# Editing a minibinder against a bacterial peroxiredoxin

An isoleucine on one helix of our target, a bacterial peroxiredoxin, offered a branched, oily surface that several binder side chains shared in the starting model. That starting design was a helical minibinder of 81 residues. Every structure and every verdict on binding here came from computation, with no experimental measurement behind it.

Target sequence: MSEKLSIVLFSGTVDKLMAASVLASGAAAMQKEVTIFATFYGLFALRKGDWKQNRRVSKDFEEYGAQFLQAMEAKKAPSWLETLQTAIDIGNVKVKACGLTMDLLSIKLEDLEPIVSEIVGVAHFIEEASDGQIIFL

Starting binder: QSVRRPVIDFAKKLLRRAKTPGTIYQAGRFLRSVGFSPDDPDADEIFELLAEKRDYADDFFEMVESFLGPEAVEAFRRAAQ

Backbone model:
């Protein structure tokens, strides 16, 4: 019997995007149903092409951010987007956009990376997540 | 145990679809997480899948060694010929 993992992706920093992608990939490998609810800064980071320029790190880690990004590049680690895309392709992973955030920031679905499959509200997300675990990033 | 089989099956799916070093990296990390070794019943199939993907990474053997160990690299070099 598969379990559900629901990830609220609130942060748009590269470290948090990678964490969400790794968690989604690991949960998919365990045959869980995974939903990523992208809201606020997490949704902002899913705008088309943002991943190419995204160098944002938590303010608490600003002095280490360059080292982190350099290490990922030097080791040829997959990007957070590549990690997430492969999990979507071979696992039960969906990425959904917060309708409130889209309205507040005047973002249309066409402005988002193709991995975003639909727009939902918070109430829909809470109902959908009620049977499983919720992680906030 | 029960998590091992799903993880190995997922790694095989990653390898079959792999078109970049990053996806091979992901598969390798999954295999290492469950202690995959050349003695595993799935080893021949996994080494064949890896061999099909060797051209996707300049440092392919270094990458394989980092995740699967030197014994796996030697088995893999023989299979890749």
């Amino acid at each position: 019997m598969s379990e559900k993992l629901s990830i609220v992706l609130f942060s748009g920093t590269v470290d948090k995007l990678m964490a969400a992608s790794v968690l989604a990939s690991g949960a998919a490998a365990m045959q869980k149903e995974v939903t990523i609810f992208a809201t606020f800064y997490g949704l902002f980071a899913l705008r088309k092409g943002d991943w190419k320029q995204n160098r944002r790190v938590s303010k608490d880690f600003e002095e280490y951010g360059a080292q982190f990004l350099q290490a990922m590049e030097a080791k040829k680690a997959p990007s957070w987007l590549e990690t997430l895309q492969t999990a979507i392709d071979i696992g039960n992973v969906k990425v959904k956009a917060c309708g409130l955030t889209m309205d507040l920031l005047s973002i249309k679905l066409e402005d988002l990376e193709p991995i975003v499959s639909e727009i939902v509200g918070v109430a829909h997300f809470i109902e959908e997540a009620s049977d499983g675990q919720i992680i906030f990033l | 145990q029960s998590v091992r089989r799903p993880v190995i099956d997922f790694a095989k799916k990653l390898l079959r679809r792999a078109k970049t070093p990053g996806t091979i990296y992901q598969a390798g990390r999954f295999l290492r997480s469950v202690g995959f070794s050349p003695d595993d019943p799935d080893a021949d199939e996994i080494f064949e899948l890896l061999a099909e993907k060797r051209d996707y990474a300049d440092d392919f053997f270094e990458m394989v060694e980092s995740f699967l160990g030197p014994e796996a690299v030697e088995a893999f070099r023989r299979a890749a010929q």

The binder's first helix laid Phe10, Lys13, Leu14 and Arg17 against that isoleucine, the target's Ile90. Its second helix ran past the target's Glu82, Pro78, Thr83, Thr86 and Ser25. A script chose the edits, always in the binder, and each candidate was compared with the reference, the best design up to that point.

## F10L and R17Q

With F10L and R17Q, the modelled interface deteriorated sharply. The binder's Phe10 had covered the target's Ala28, Ala29 and Ile90, while Arg17 leaned on Ile90. Both replacements were smaller and may have left that patch exposed, but the candidate could not be placed reliably, so its contacts were unknown.

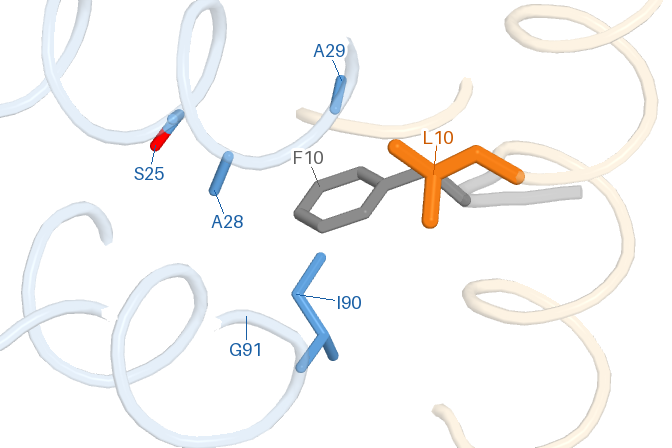
F10L near the target's Ala28, Ala29 and Ile90, with the old side chain gray, the new one orange and target residues blue. In every panel, a dashed line is a polar contact in that particular model; the text follows the consensus of the predictions, so the two can differ.

## L14N, G22A and Q26D

The candidate carrying L14N, G22A and Q26D scored far below the reference. Its placement was uncertain. Asparagine replaced a leucine that had rested on the target's Ile90, alanine added bulk near its Pro78, and aspartate replaced a glutamine hydrogen-bonded to its Thr86. Any of these could have been costly.

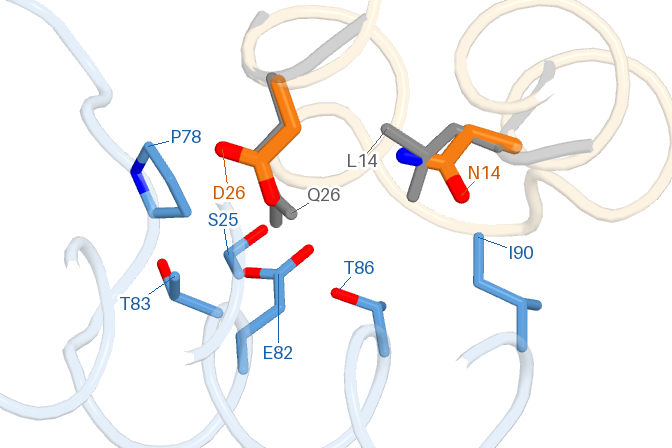
Q26D and L14N, overlaid on the earlier pose, near the target's Thr83, Thr86 and Ile90.

## K13L and T20N

K13L with T20N was predicted to destabilize the complex severely. The binder's Lys13 had lain against the target's Ile90, and its Thr20 had hydrogen-bonded to the target's Glu82. Asparagine can also donate hydrogen bonds, though with different geometry; without a dependable pose, neither edit could be singled out.

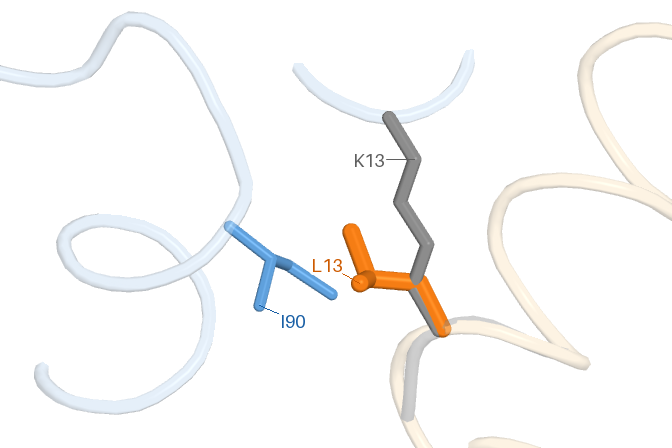
K13L, overlaid on the earlier pose, beside the target's Ile90.

## D9N and Q26L

D9N and Q26L together scored below the reference. Binder position 9 made no lasting contact in either form. Gln26 had rested on the target's Pro78 and Thr83 and hydrogen-bonded to Thr86, whereas leucine only grazed Ser25 and Thr83. That loss may have mattered in this setting, although D9N also removed a charge.

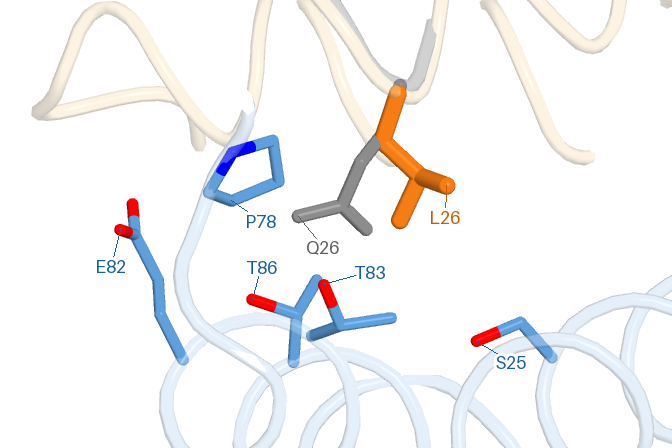
Q26L among the target's Ser25, Pro78, Thr83 and Thr86.

## F10M, R17V, Y25R and F30H

The modelled interface deteriorated greatly under F10M, R17V, Y25R and F30H. No trustworthy pose remained. All the original aromatic contacts changed at once: the binder's Phe10 by the target's Ile90, Tyr25 on its Pro78, and Phe30 over its Ser25, Gly26 and Ala29. The individual effects could not be separated.

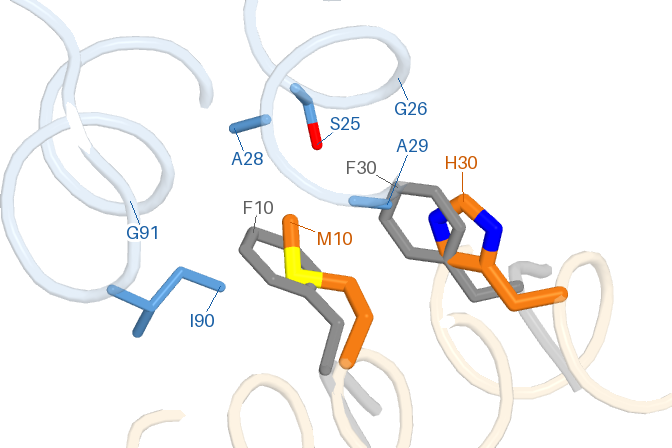
F10M and F30H near the target's Ser25, Ala29 and Ile90.

## V3F, R17N, G22F and Q26S

Combining V3F, R17N, G22F and Q26S gave a candidate that scored far below the reference. Large rings replaced the binder's Val3, beside the target's Met30, and Gly22, near its Pro78. Meanwhile, the side chains reaching the target's Ile90 and Thr86 became shorter. Crowding and lost contact were both plausible, but the pose was too uncertain to tell.

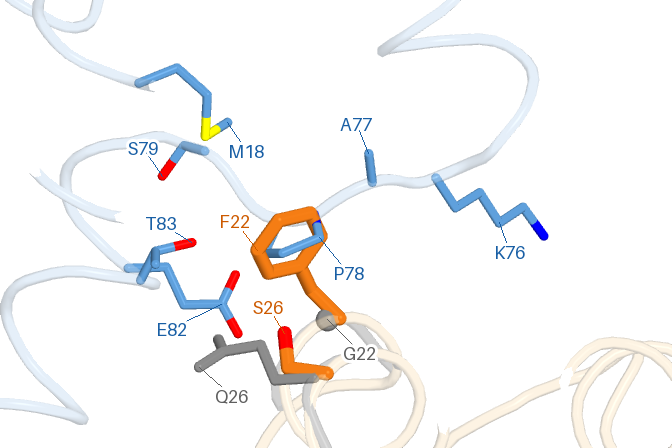
G22F and Q26S, overlaid on the earlier pose, near the target's Lys76, Pro78, Glu82 and Thr83.

## F10I

On its own, F10I was predicted to destabilize the complex greatly. The binder no longer settled into a credible position. Isoleucine is hydrophobic too, so oiliness alone seemed insufficient. A broad, flat ring probably spanned the target's Ala28, Ala29 and Ile90 in a way that a shorter, branched side chain could not.

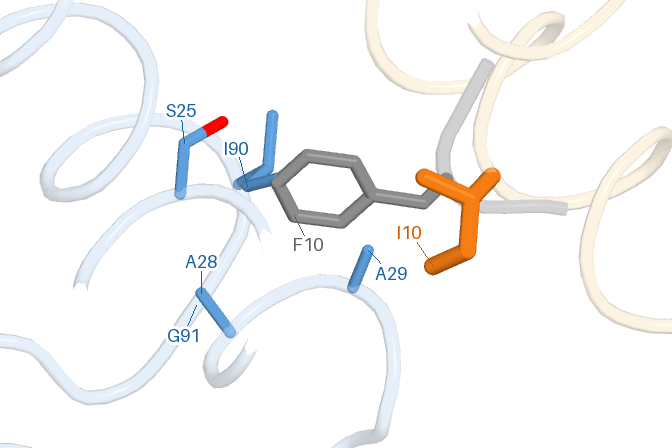
F10I facing the target's Ala28, Ala29 and Ile90.

## R17L and Q26P

R17L and Q26P made the modelled interface deteriorate badly. Leucine could in principle have kept the contact with the target's Ile90. Proline, however, could not replace the hydrogen bond to its Thr86 and tends to disrupt a helix from within. That made Q26P the likelier culprit, though no reliable pose supported the inference.

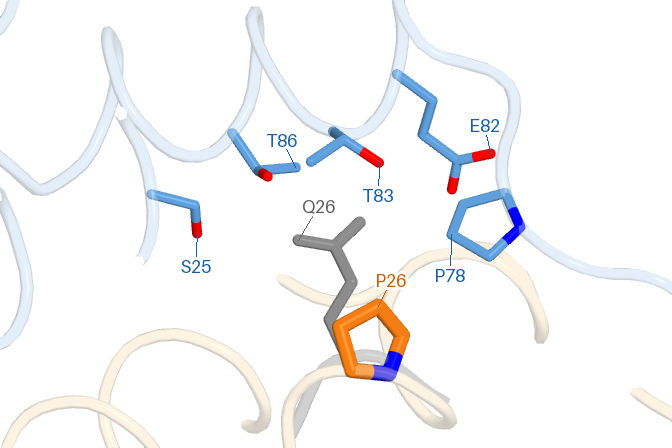
Q26P, overlaid on the earlier pose, near the target's Pro78, Thr83 and Thr86.

## Q1S

Q1S scored above the reference. Neither glutamine nor serine at the binder's amino terminus touched the target consistently, so the contacts did not explain the gain. The edit was carried forward into the new reference.

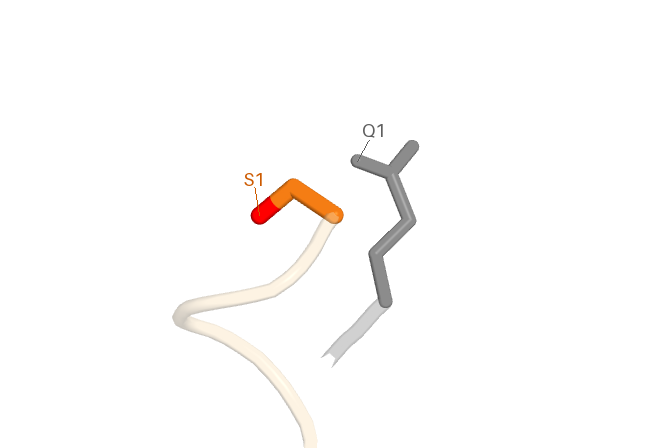
Q1S, with no target residue close enough to be drawn.

## V3S, L14A, Q26K and F30V

V3S, L14A, Q26K and F30V were predicted to destabilize the complex heavily. The edits at binder positions 3, 14 and 30 trimmed hydrophobic surface that had met the target's Met30, Ile90 and Ala29, respectively. Lysine also brought a charge toward its Thr83 and Thr86. The losses may have added up, but the candidate had no convincing placement.

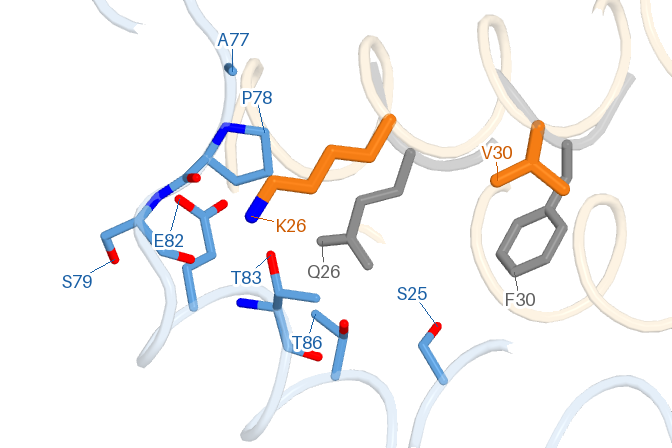
Q26K and F30V, overlaid on the earlier pose, near the target's Ser25, Thr83 and Thr86.

## V3I, P6A and Q26R

With V3I, P6A and Q26R, the candidate fell far below the reference. The binder's Val3 and Pro6 had both rested on the target's Met30, while arginine was a long, charged substitute for Gln26. The new contacts could not be established, leaving it unclear which region had suffered.

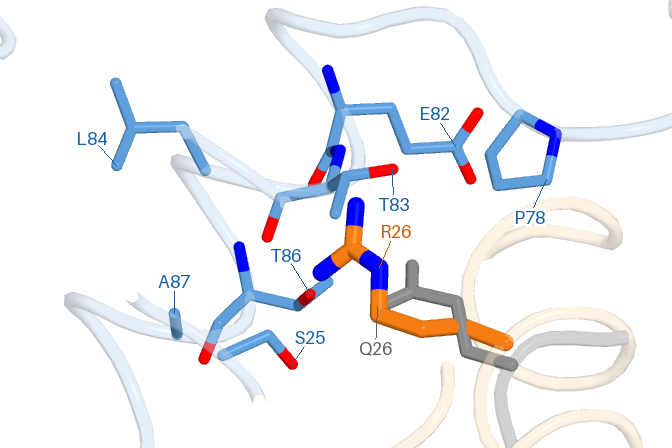
Q26R, overlaid on the earlier pose, near the target's Glu82, Thr83 and Thr86.

## G22M

The modelled interface deteriorated sharply with G22M alone. The binder's Gly22 had only brushed the target's Pro78 and Glu82, and with methionine the pose became unreliable. Glycine probably let the helix approach closely where a side chain would not fit. The earlier alanine and phenylalanine candidates agreed with this reading, although both carried other edits.

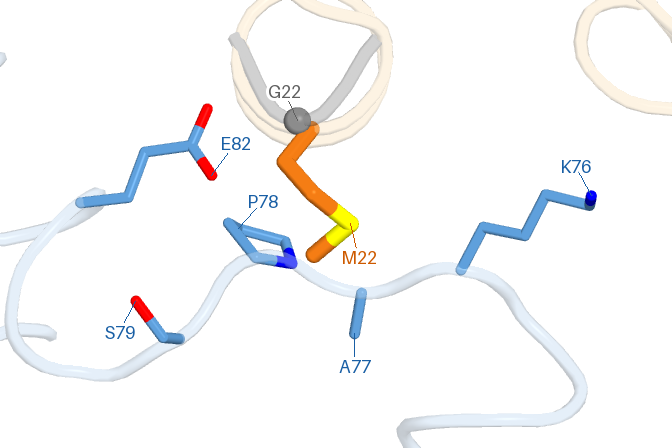
G22M, overlaid on the earlier pose, beside the target's Lys76, Pro78 and Glu82.

## R17I, R29S and F30H

R17I, R29S and F30H together improved the modelled interface. The binder's His30 gave up phenylalanine's contacts with the target's Gly26 and Ala29, but stayed against Ser25 and hydrogen-bonded to it. The binder's Ile17 only skimmed the target's Ile90, and position 29 stayed clear. Elsewhere, the binder's Val7 met the target's Ala29, and Pro6 shifted from the target's Met30 to Gln31.

The new hydrogen bond was a plausible contributor, although F30H had also appeared in a poorly scoring combination. All three edits entered the reference.

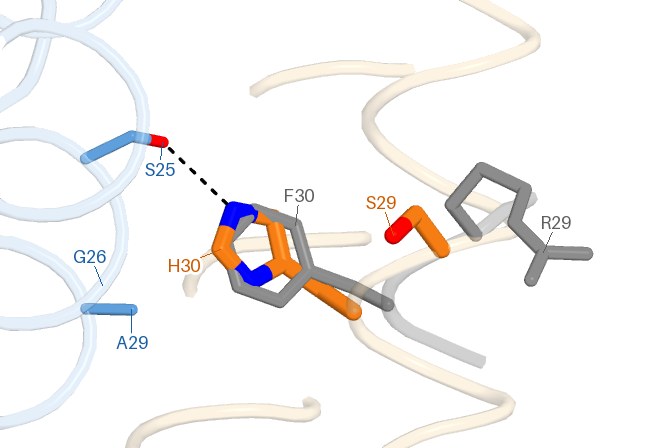
F30H and R29S near the target's Ser25, Gly26 and Ala29.

## Q26L and D59N

Q26L paired with D59N was predicted to stabilize the complex. The binder's Leu26 lay against the target's Thr83, giving up glutamine's contacts with Pro78 and Thr86, while Leu14 now reached that Thr86. The binder's Asp59 had only grazed the target's Lys76; asparagine nestled against it and hydrogen-bonded to the backbone of Lys75.

An amide can donate a hydrogen bond where a carboxylate cannot, which may have helped. Since Q26L had scored lower alongside D9N, its worth may have depended on context. Both edits were kept.

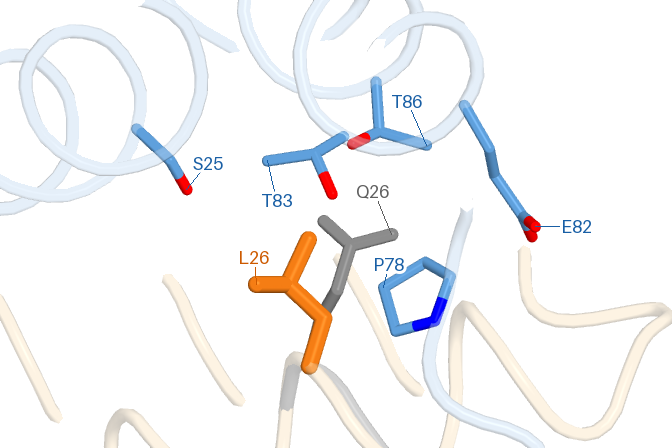
Q26L beside the target's Pro78, Thr83 and Thr86.

## H30Q

H30Q scored below the reference. Glutamine made only glancing contact with the target's Ser25, losing histidine's hydrogen bond. The binder's Val7 also left the target's Ala29, and Pro6 moved from the target's Gln31 back to Met30. Polarity alone seemed inadequate; histidine's rigid ring probably held its nitrogen in a better position.

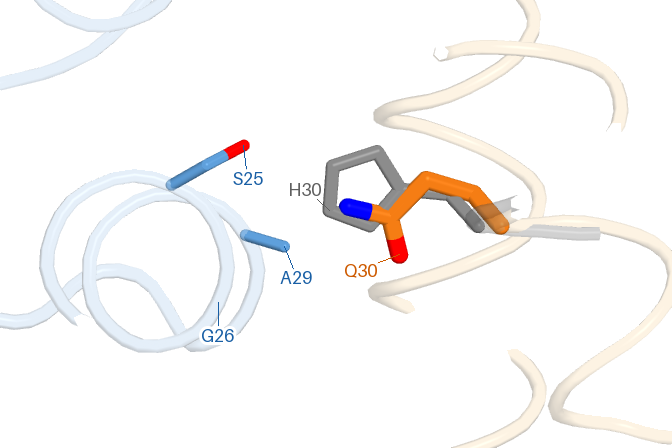
H30Q near the target's Ser25, Gly26 and Ala29.

## V7I and T23V

V7I and T23V left the modelled interface about level with the reference. The binder's Val23 traded threonine's hydrogen bonds to the target's Glu82 for nonpolar contact with Glu82 and Thr86. Binder position 7 moved from the target's Ala29 to Met30, joined by Pro6, while His30 sat less snugly against the target's Ser25. Gains and losses may have cancelled, and neither edit was retained.

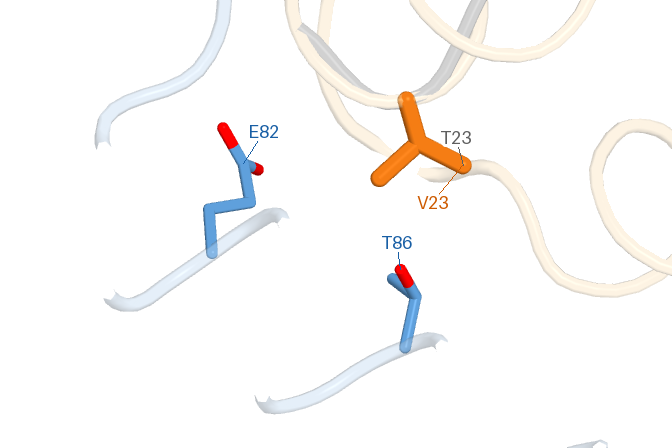
T23V beside the target's Glu82 and Thr86.

## V7I, F10Y, G28L and R32S

The modelled interface improved with V7I, F10Y, G28L and R32S. The binder's Tyr10 kept the ring contacts with the target's Ala28, Ala29 and Ile90. Ile7 and Pro6 again moved onto the target's Met30. Binder positions 28 and 32 made no persistent contact, though replacing glycine with leucine may have steadied the helix. No edit could be credited alone, and all four were carried forward.

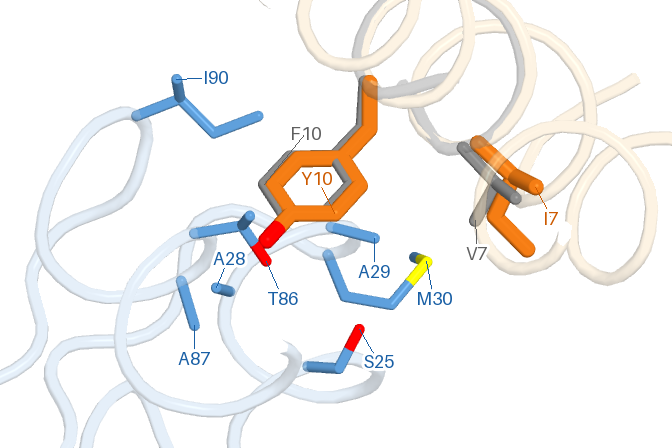
F10Y and V7I near the target's Ala28, Ala29, Met30 and Ile90.

## E48R

E48R scored about the same as the reference. This position on the binder's third helix had no steady contact with the target before or after, which probably explained why reversing its charge mattered so little. The reference stayed as it was.

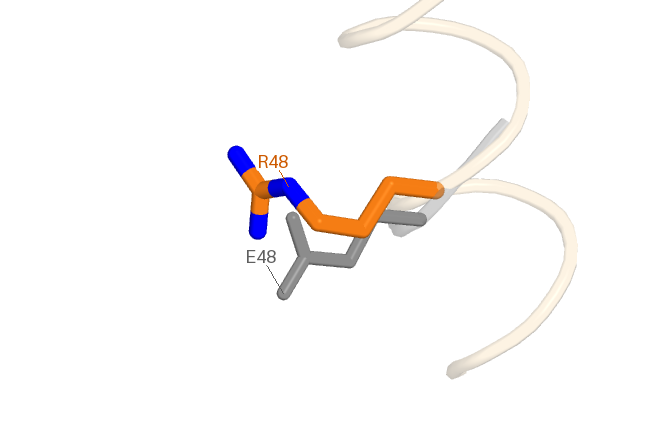
E48R, with no target residue close enough to be drawn.

## The resulting design

The best design carried Q1S, V7I, F10Y, R17I, Q26L, G28L, R29S, F30H, R32S and D59N. It scored far above the start, and its interface was predicted with confidence.

Final binder: SSVRRPIIDYAKKLLRIAKTPGTIYLALSHLSSVGFSPDDPDADEIFELLAEKRDYADNFFEMVESFLGPEAVEAFRRAAQ

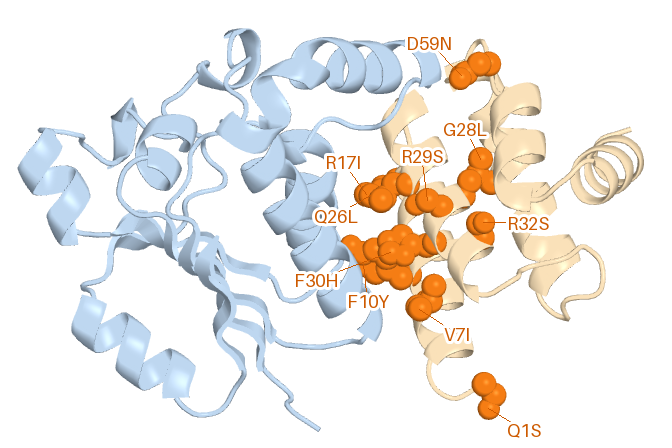
The whole final complex, with the target pale blue, the binder pale orange and side chains that differ from the start as orange spheres.

## What this target wants from a binder

The predictions favored an aromatic ring at binder position 10, covering the target's Ala28, Ala29 and Ile90, with Lys13 and Leu14 alongside. Nonpolar side chains at binder positions 3, 6 and 7 gathered around the target's Met30.

Around the second helix, the models favored glycine at binder position 22, Tyr25 against the target's Pro78, and histidine at 30 hydrogen-bonded to the target's Ser25. Binder threonines 20 and 23 engaged the target's Glu82, although valine at 23 was tolerated alongside V7I. Leucine at 26 suited the target's Thr83 when accompanied by Asn59, which reached the backbone of the target's Lys75.

The clearest things to avoid, according to single edits, were isoleucine in place of the ring at binder position 10, bulk at 22 and glutamine in place of His30. Charge or proline at 26 appeared only in combinations predicted to destabilize the complex, so those remained suspect rather than individually ruled out.